A nanobody against an ABM domain-containing protein, mutation by mutation

The surface this nanobody covered was part helix and part beta strand. The helices offered hydrophobic side chains with acidic and polar residues around them, and the neighboring strand offered a pair of leucines and backbone groups available for hydrogen bonding. The target was an ABM domain-containing protein from Gammaproteobacteria. All the structures and outcomes here were computed, and it would take experiments to confirm them.

The target sequence was: MTQQQPVTHLAFIRASNGRSAELGVRLRDLLEPSLRAPGCLSFSVQRSQVDADLWLLSGSWSDERAMSGYFASPTLDVFGELVQERVVSSLDLHTFA

The starting nanobody was: EVQLVESGGGLVQPGRSLTLSCAASGFTVSDFAVGWYRQAPGKQRELVAAISSGSTIYADSVKGRFTISRDNAKNSIYLQMNSLRPEDTALYYCAIGFLALSPSGPRFKVVYWGQGTQVTVSS

Structure prediction before any mutation:
Amino acid sequence: MTQQQPVTHLAFIRASNGRSAELGVRLRDLLEPSLRAPGCLSFSVQRSQVDADLWLLSGSWSDERAMSGYFASPTLDVFGELVQERVVSSLDLHTFA
Amino acid sequence: EVQLVESGGGLVQPGRSLTLSCAASGFTVSDFAVGWYRQAPGKQRELVAAISSGSTIYADSVKGRFTISRDNAKNSIYLQMNSLRPEDTALYYCAIGFLALSPSGPRFKVVYWGQGTQVTVSS
């Protein structure tokens, strides 16, 4: 008997000075592929209401295996480009169950 | 341009120590998860040690022998390797990315790799 336990990730992502609008576009481009990923229950991109450089990327997954598969996927390779281009200055990831 | 440059590898006898260094440029090491991977001949890369959000993680095979550290002023990451064994022979890579912890173990998504430095432990 397989048990499902939904899991959530929250990624706090900081834009480099002057790059927040660009970061927003790049993060929103992740929405459609992430929503189609196996086991994705929800996925969202939000900007802080008081800190224009702070973004929250969050997702809920049917179980830990689905979330782990997503972290291994090519979809997230865009973050290497964002760091190289100096669009992202920091990223802090947390997971919850 | 983001760069990670490893140094400090070499040939050493079993039981000896080495310190690996990783100099970072183009980003600030304290703003990301950082770690060391190794790849032995014919094997897949495996995580050796990582630092993220105040937590330090080690592979079971190196606990008590290896110590990862970070020097924010020099924007550098270190791996102190003590009591080296022949099975530690590998190409060692510095990495940055983000780290997800789970009940089944750490998941490190690497966004940049260094070029690697060879460590050979042999008589």
């Amino acid at each position: 008997m397989t048990q499902q336990q939904p899991v959530t990730h929250l990624a706090f992502i900081r834009a480099s000075n002057g790059r927040s609008a660009e970061l927003g576009v790049r993060l929103r481009d992740l929405l459609e592929p992430s929503l189609r990923a196996p086991g994705c229950l929800s996925f969202s991109v939000q900007r802080s209401q008081v800190d224009a450089d702070l973004w929250l990327l969050s997702g809920s997954w049917s179980d830990e295996r689905a979330m782990s598969g997503y972290f291994a996927s090519p979809t997230l390779d865009v973050f290497g480009e964002l760091v190289q281009e100096r669009v992202v200055s920091s990223l802090d990831l947390h997971t919850f169950a | 341009e983001v760069q990670l440059v490893e140094s400090g590898g070499g040939l050493v006898q079993p039981g000896r120590s080495l310190t690996l260094s990783c100099a970072a440029s183009g980003f600030t090491v304290s703003d990301f998860a950082v770690g060391w991977y190794r790849q032995a001949p014919g094997k897949q890369r495996e995580l050796v040690a990582a630092i993220s959000s105040g937590s330090t993680i080690y592979a079971d095979s190196v606990k008590g022998r290896f110590t990862i550290s970070r020097d924010n002023a020099k924007n550098s990451i270190y791996l102190q390797m003590n009591s080296l064994r022949p099975e530690d022979t590998a190409l060692y890579y510095c990495a940055i990315g983000f780290l997800a912890l789970s009940p089944s173990g750490p998941r490190f998504k690497v966004v940049y790799w260094g070029q690697g430095t060879q460590v050979t432990v042999s008589s």

In the starting model, the binder's CDR1 lay against the target's strand around S90 and L91, and CDR2 reached the target's D92. CDR3 spread across both the strand and the helices, where its contacts ran from E64 to Q84. Each step mutated the best design so far, the incumbent, and was judged against it. Mutations always refer to the binder.

The first step was S104H, in CDR3, and the modelled interface deteriorated sharply. The serine had made a hydrogen bond to the target's E64, whereas the histidine variant could not be placed reliably on the target. A small hydroxyl suits a carboxylate at close range, and a bulky ring probably could not reproduce that geometry.

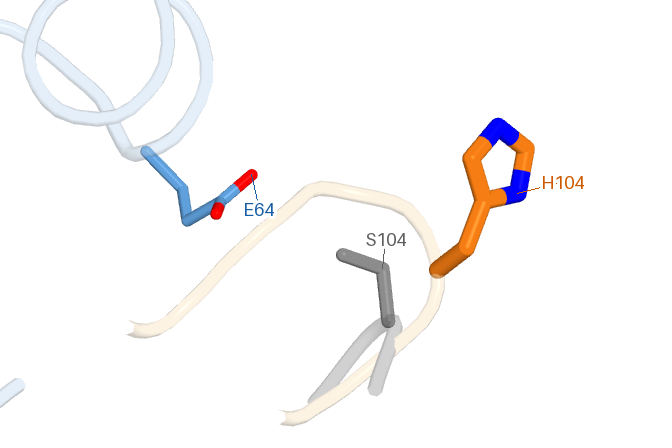
S104H is shown beside the target's E64, with the old side chain gray, the new one orange and the target residue blue. These views use one predicted model apiece and draw its polar contacts as dashes; the text goes by what most predictions agree on, which may be fewer bonds.

Next came L99I, also in CDR3, which left the nanobody less likely to bind, by the model. The leucine had only grazed the target's L93, yet its isomer gave no dependable binding arrangement. So slight a contact did not explain the result.

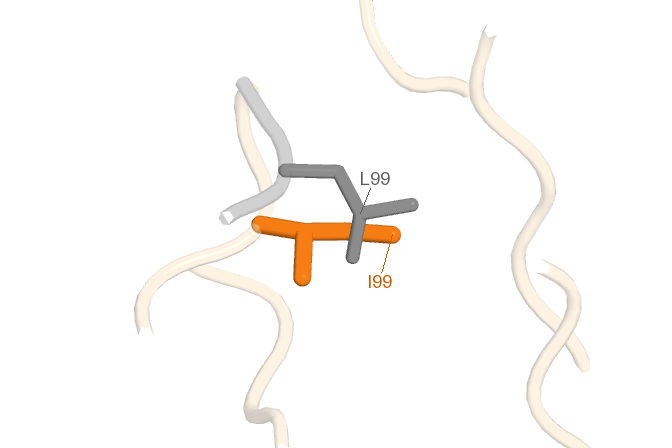
L99I is shown with no target residue close enough to be drawn.

The third step paired F27Q with F32Y in CDR1, and predicted binding became far less likely. The binder's F27 had no persistent target contact, while its F32 rested against the target's V83, S89 and S90. The double mutant had no trustworthy placement. An added hydroxyl might have been unwelcome at position 32, or F27 might have supported the loop, but the two effects could not be separated.

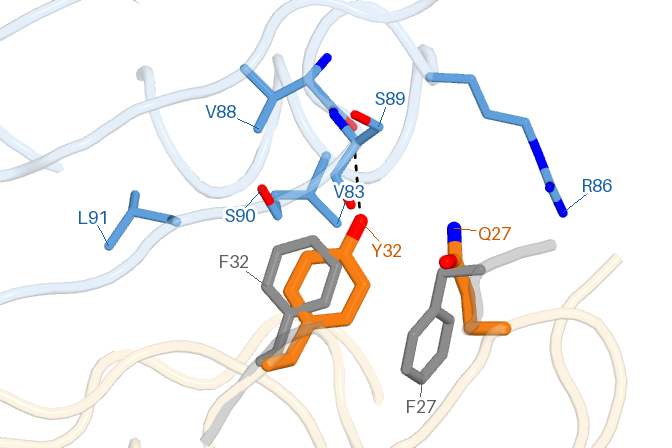
F32Y and F27Q are shown with the target's V83, R86, V88, S89, S90 and L91.

The fourth step combined F98M and L101V in CDR3, and the modelled interface improved. The phenylalanine had touched the target's L76, F79, L91 and L93, and methionine kept only L91 and L93. At position 101, a backbone hydrogen bond to the target's T95 faded to a light touch. Elsewhere, the binder's V111 gained contact with the target's L91, and its S53 lost a hydrogen bond to the target's D92.

These changes were mostly losses, so they did not readily explain the improvement. Flexible methionine may have fitted the hydrophobic patch with less strain, although neither mutation could be credited alone. Both were carried forward in the new incumbent.

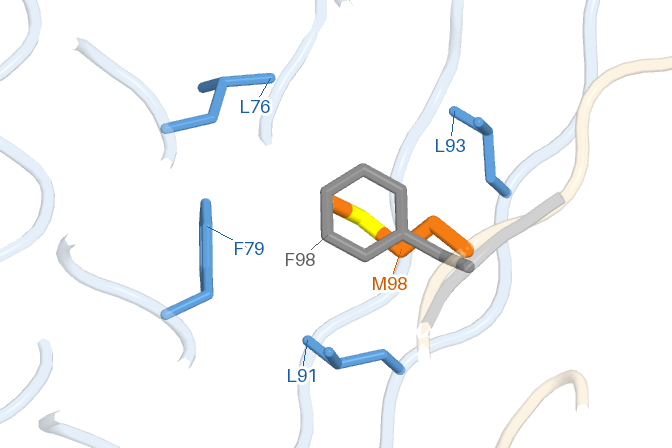
F98M is shown with the target's L76, F79, L91 and L93.

With R107K, in CDR3, the modelled interface was essentially unchanged. In the incumbent, the arginine lay against the target's S68 and hydrogen bonded to it. Lysine kept the contact without the bond, while the binder's V101 gained a backbone hydrogen bond to the target's T95. Either long, basic side chain seemed acceptable, and the incumbent kept its arginine.

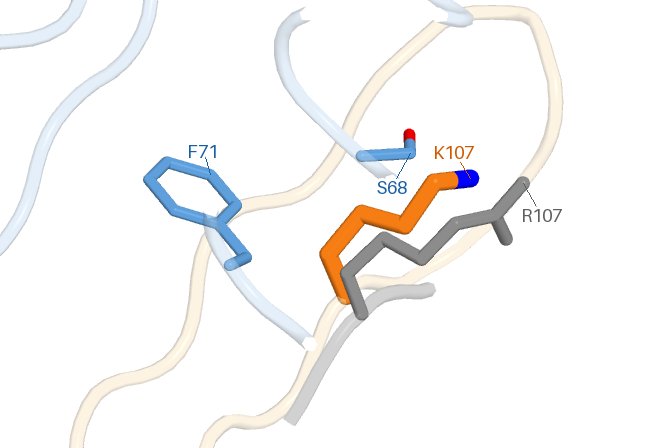
R107K is shown near the target's S68 and F71.

The sixth step made M98F and V101H together, and the design was far less likely to bind, by the model. The methionine had contacted the target's L91 and L93, and the valine had brushed T95, but the variant found no convincing position. It differed from the starting design only in having histidine for leucine at 101. That pointed to histidine as the likelier problem, perhaps because a polar ring fitted poorly where aliphatic side chains had been accepted.

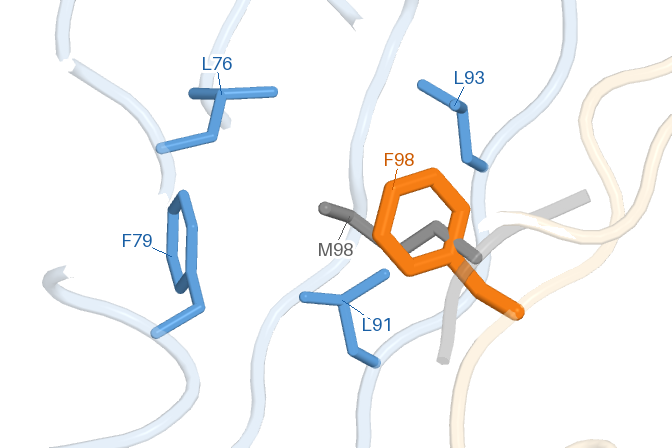
M98F is shown among the target's L76, F79, L91 and L93.

F32V in CDR1 and S104Y in CDR3 followed, and the modelled interface deteriorated. The incumbent's F32 spanned the target's V83, S89, S90 and L91, whereas the smaller valine reached only L91. Tyrosine at 104 leaned on the target's E64 without making the serine's hydrogen bond. Each mutation gave something up, and either could have been responsible.

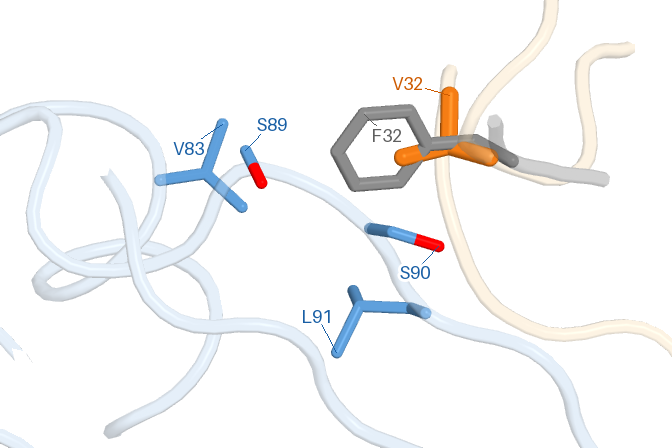
F32V is shown with the target's V83, S89, S90 and L91.

The eighth step joined D31M in CDR1 to A100P in CDR3, making binding less likely in the model. Methionine preserved the aspartate's contact with the target's S90 and its hydrogen bond with L91, which ran between backbones and needed no particular side chain. Proline kept the alanine's contact with the target's L93 and added F71. Nothing in those contacts accounted for the decline.

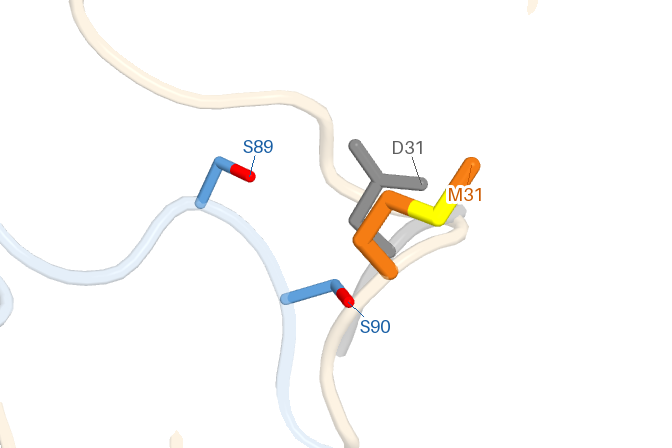
D31M is shown beside the target's S89 and S90.

A100P was then made alone, and the modelled interface deteriorated severely. Proline again touched the target's F71 and L93, but the binder's S102 lost its hydrogen bond to the target's E64, and its R107 lost both bond and contact with the target's S68. Proline restricts the backbone, so it plausibly displaced residues farther along the loop. The milder decline in the previous step suggested that D31M had cushioned the effect, though D31M was never tested alone.

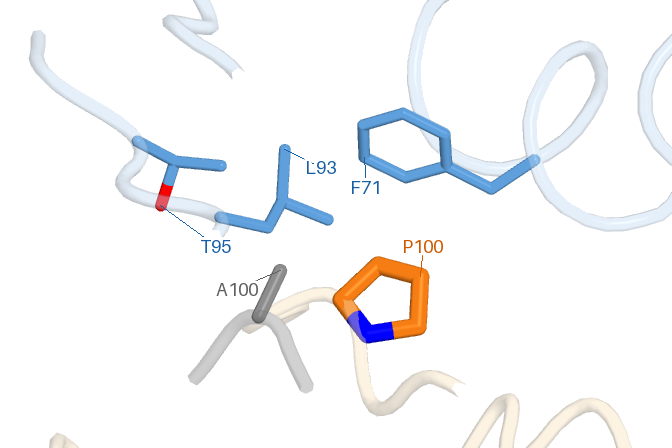
A100P is shown with the target's F71, L93 and T95.

In the tenth step, S53Y in CDR2 came with S104H, and the nanobody was less likely to bind, by the model. Serine 53 had hardly reached the target's D92, while tyrosine lay against it and hydrogen bonded to the backbone of L91. Histidine 104 exchanged the serine's hydrogen bond for glancing contacts with the target's E64 and R65, and the binder's P103 came against E64. Given the first step, S104H was the likelier cause, and the worth of the tyrosine remained unknown.

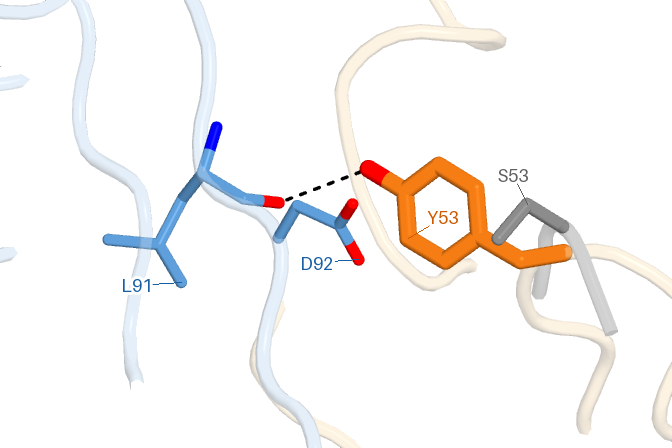
S53Y is shown next to the target's L91 and D92.

The single mutation F32Q came next, and the modelled interface deteriorated. Glutamine touched the target's L91 and hydrogen bonded to its backbone, while the binder's F27 took over the contacts with the target's V83, S89 and S90. However, the binder's D31 lost its hold on S90 and its backbone bond with L91, and the binder's V111 also parted from L91. The new polar contact apparently came at the cost of the loop's pairing with the strand.

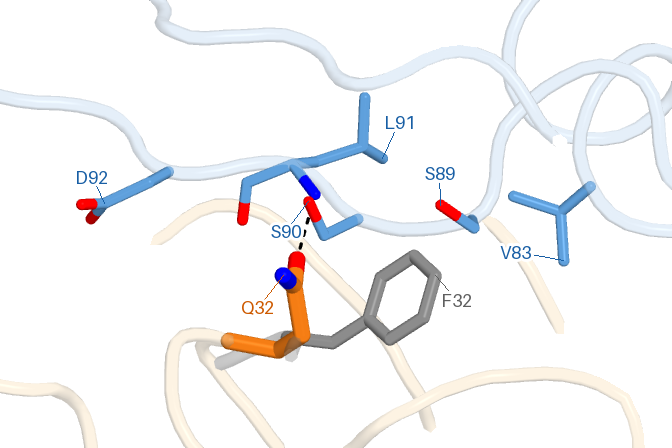
F32Q is shown with the target's V83, S89, S90, L91 and D92.

The twelfth step put L99A and S102R into CDR3, and binding became much less likely, by the model. The leucine had skimmed the target's L93 and the serine had hydrogen bonded to E64, but no reliable complex emerged after the change. Arginine might seem a natural partner for glutamate, yet it needs far more room than serine. Position 99 had also been sensitive before, so the blame could not be assigned.

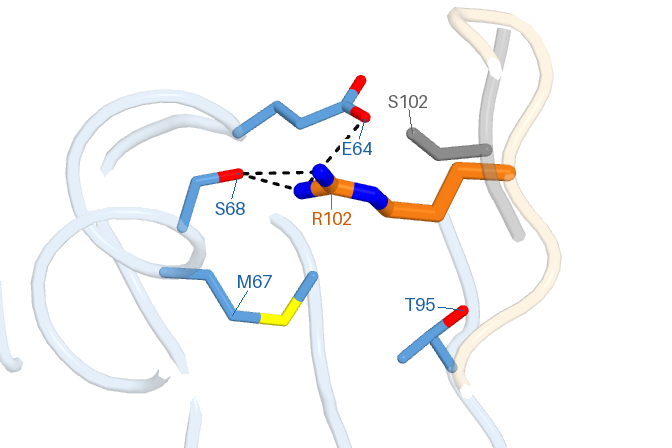
S102R is shown with the target's E64, M67, S68 and T95.

After K109N, in CDR3, the modelled interface deteriorated greatly. The lysine had formed a salt bridge with the target's D77, hydrogen bonded to the backbone of S73 and lain along L76. With asparagine, the nanobody's placement became uncertain. A short, neutral side chain presumably lacked both the reach and the charge for this site.

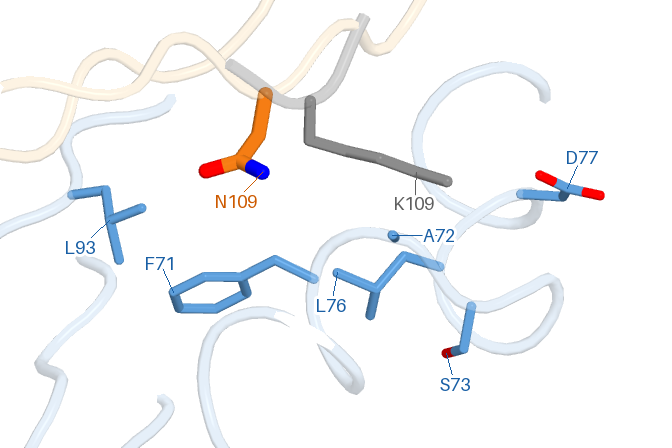
K109N is shown with the target's F71, A72, S73, L76, D77 and L93.

V111A, also in CDR3, left the design about as likely to bind as before, by the model. Valine had contacted the target's F79 and L91, and alanine met V83 instead, while the binder's V101 gained a backbone hydrogen bond to the target's T95. The exchanges seemed to balance, and the incumbent retained valine.

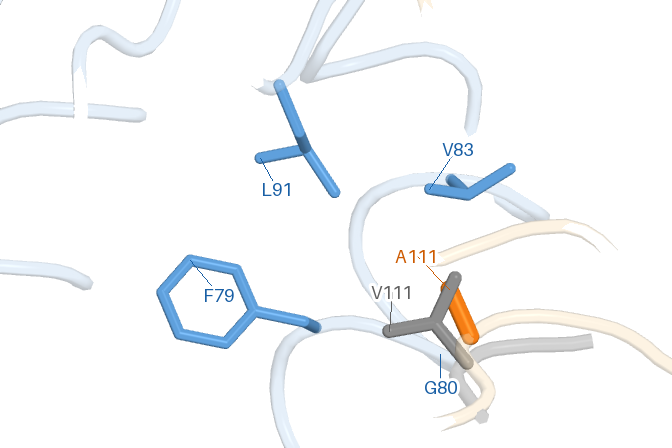
V111A is shown near the target's F79, G80, V83 and L91.

The fifteenth step was K109R, and the modelled interface improved greatly. Arginine kept the lysine's interactions with the target's S73, L76 and D77, and it also lay against F71 and hydrogen bonded to that residue's backbone. Elsewhere, the binder's M98 reached the target's F71, and its D31 and V101 gained backbone hydrogen bonds to the target's S90 and T95, respectively. The binder's framework residue V2 lost contact with the target's V83.

Arginine's broad guanidinium group can donate hydrogen bonds in several directions while holding a positive charge. That offered a reading consistent with asparagine, lysine and arginine alike: the site favored length and charge, and rewarded extra hydrogen bond donors. K109R joined F98M and L101V in the incumbent.

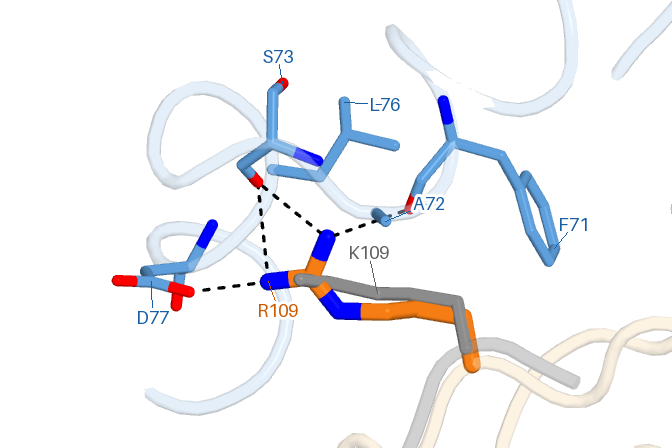
K109R is shown with the target's F71, A72, S73, L76 and D77.

At the adjacent position, F108V made the nanobody far less likely to bind, by the model. The phenylalanine had made only faint contact with the target's F71, and valine made no lasting target contact. The binder's D31 also lost its backbone hydrogen bond to the target's S90. These losses looked small for so large an effect, so the ring may have helped hold CDR3 in shape.

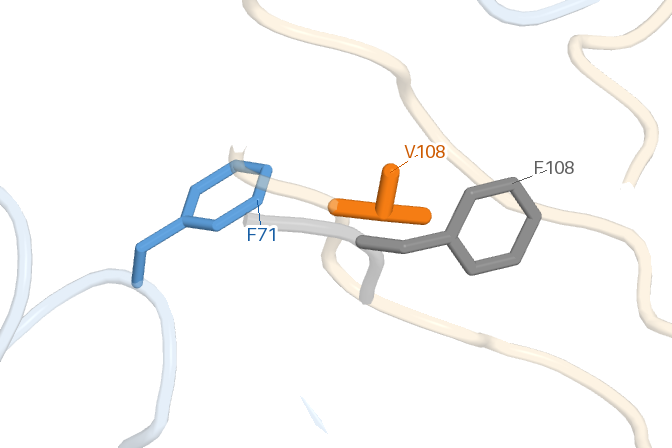
F108V is shown beside the target's F71.

With Y112L, at the end of CDR3, the modelled interface improved. Leucine rested on the target's Q84 as tyrosine had, and the binder's V2 gained contact with the target's R86. The aromatic ring and hydroxyl appeared dispensable, and the smaller side chain may have let the nearby framework settle against the target. This mutation was carried forward.

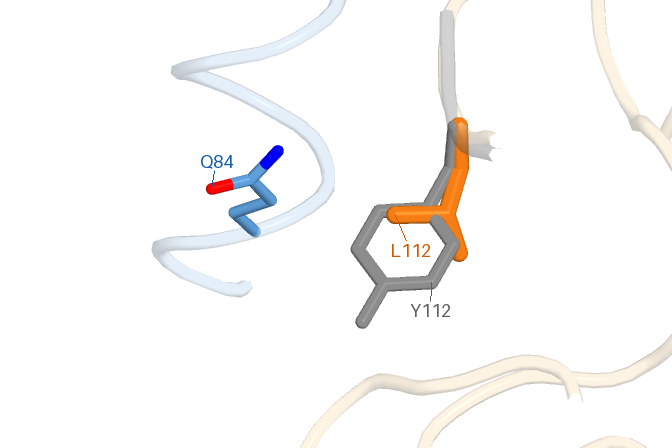
Y112L is shown next to the target's Q84.

The eighteenth step was S53R in CDR2, and the modelled interface held about level. The serine had been just within reach of the target's D92 and H94, and arginine formed a salt bridge with D92. The cost of ordering a long side chain and drawing charges out of water may have cancelled the attraction. The incumbent kept its serine.

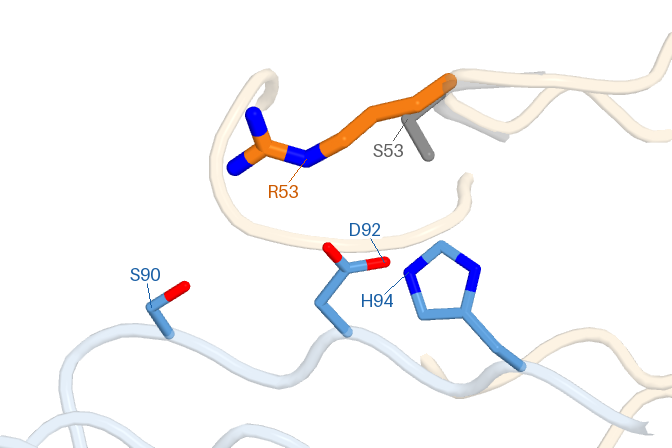
S53R is shown with the target's S90, D92 and H94.

The best design of the series therefore carried F98M, L101V, K109R and Y112L. By the model, it was far more likely to bind than the starting nanobody, and its interface was predicted with confidence.

Its sequence was: EVQLVESGGGLVQPGRSLTLSCAASGFTVSDFAVGWYRQAPGKQRELVAAISSGSTIYADSVKGRFTISRDNAKNSIYLQMNSLRPEDTALYYCAIGMLAVSPSGPRFRVVLWGQGTQVTVSS

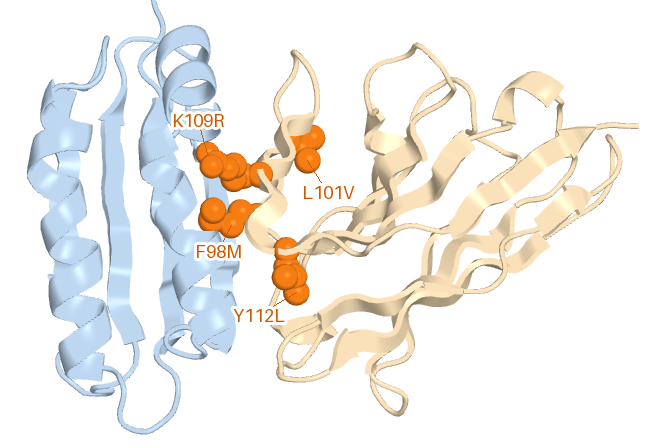
The whole final complex is shown with the target pale blue, the binder pale orange and the side chains that differ from the start as orange spheres.

What, then, did this target want from a binder? Most clearly, the predictions favored arginine at binder position 109, where it could pair with the target's D77 and bond to the backbone at F71 and S73. They favored serine at 104 facing the target's E64, accompanied by serine at 102, although that position was never changed alone. Along the target's strand, they favored phenylalanine at binder position 32, with the backbone of position 31 paired to the target's L91.

Over the hydrophobic patch formed by the target's F71, F79, L91 and L93, the preferred design placed methionine at 98, a choice supported only together with valine at 101. Leucine was preferred to tyrosine at 112, against the target's Q84. There was some freedom elsewhere in the binder, where lysine at 107, alanine at 111 and arginine at 53 each made little difference.

The predictions argued against a short, neutral residue at 109, bulky rings at 104, glutamine at 32, proline at 100 and probably histidine at 101. They also favored keeping the binder's L99 and F108, which scarcely met the target but may have shaped the loop that carried most of the interface.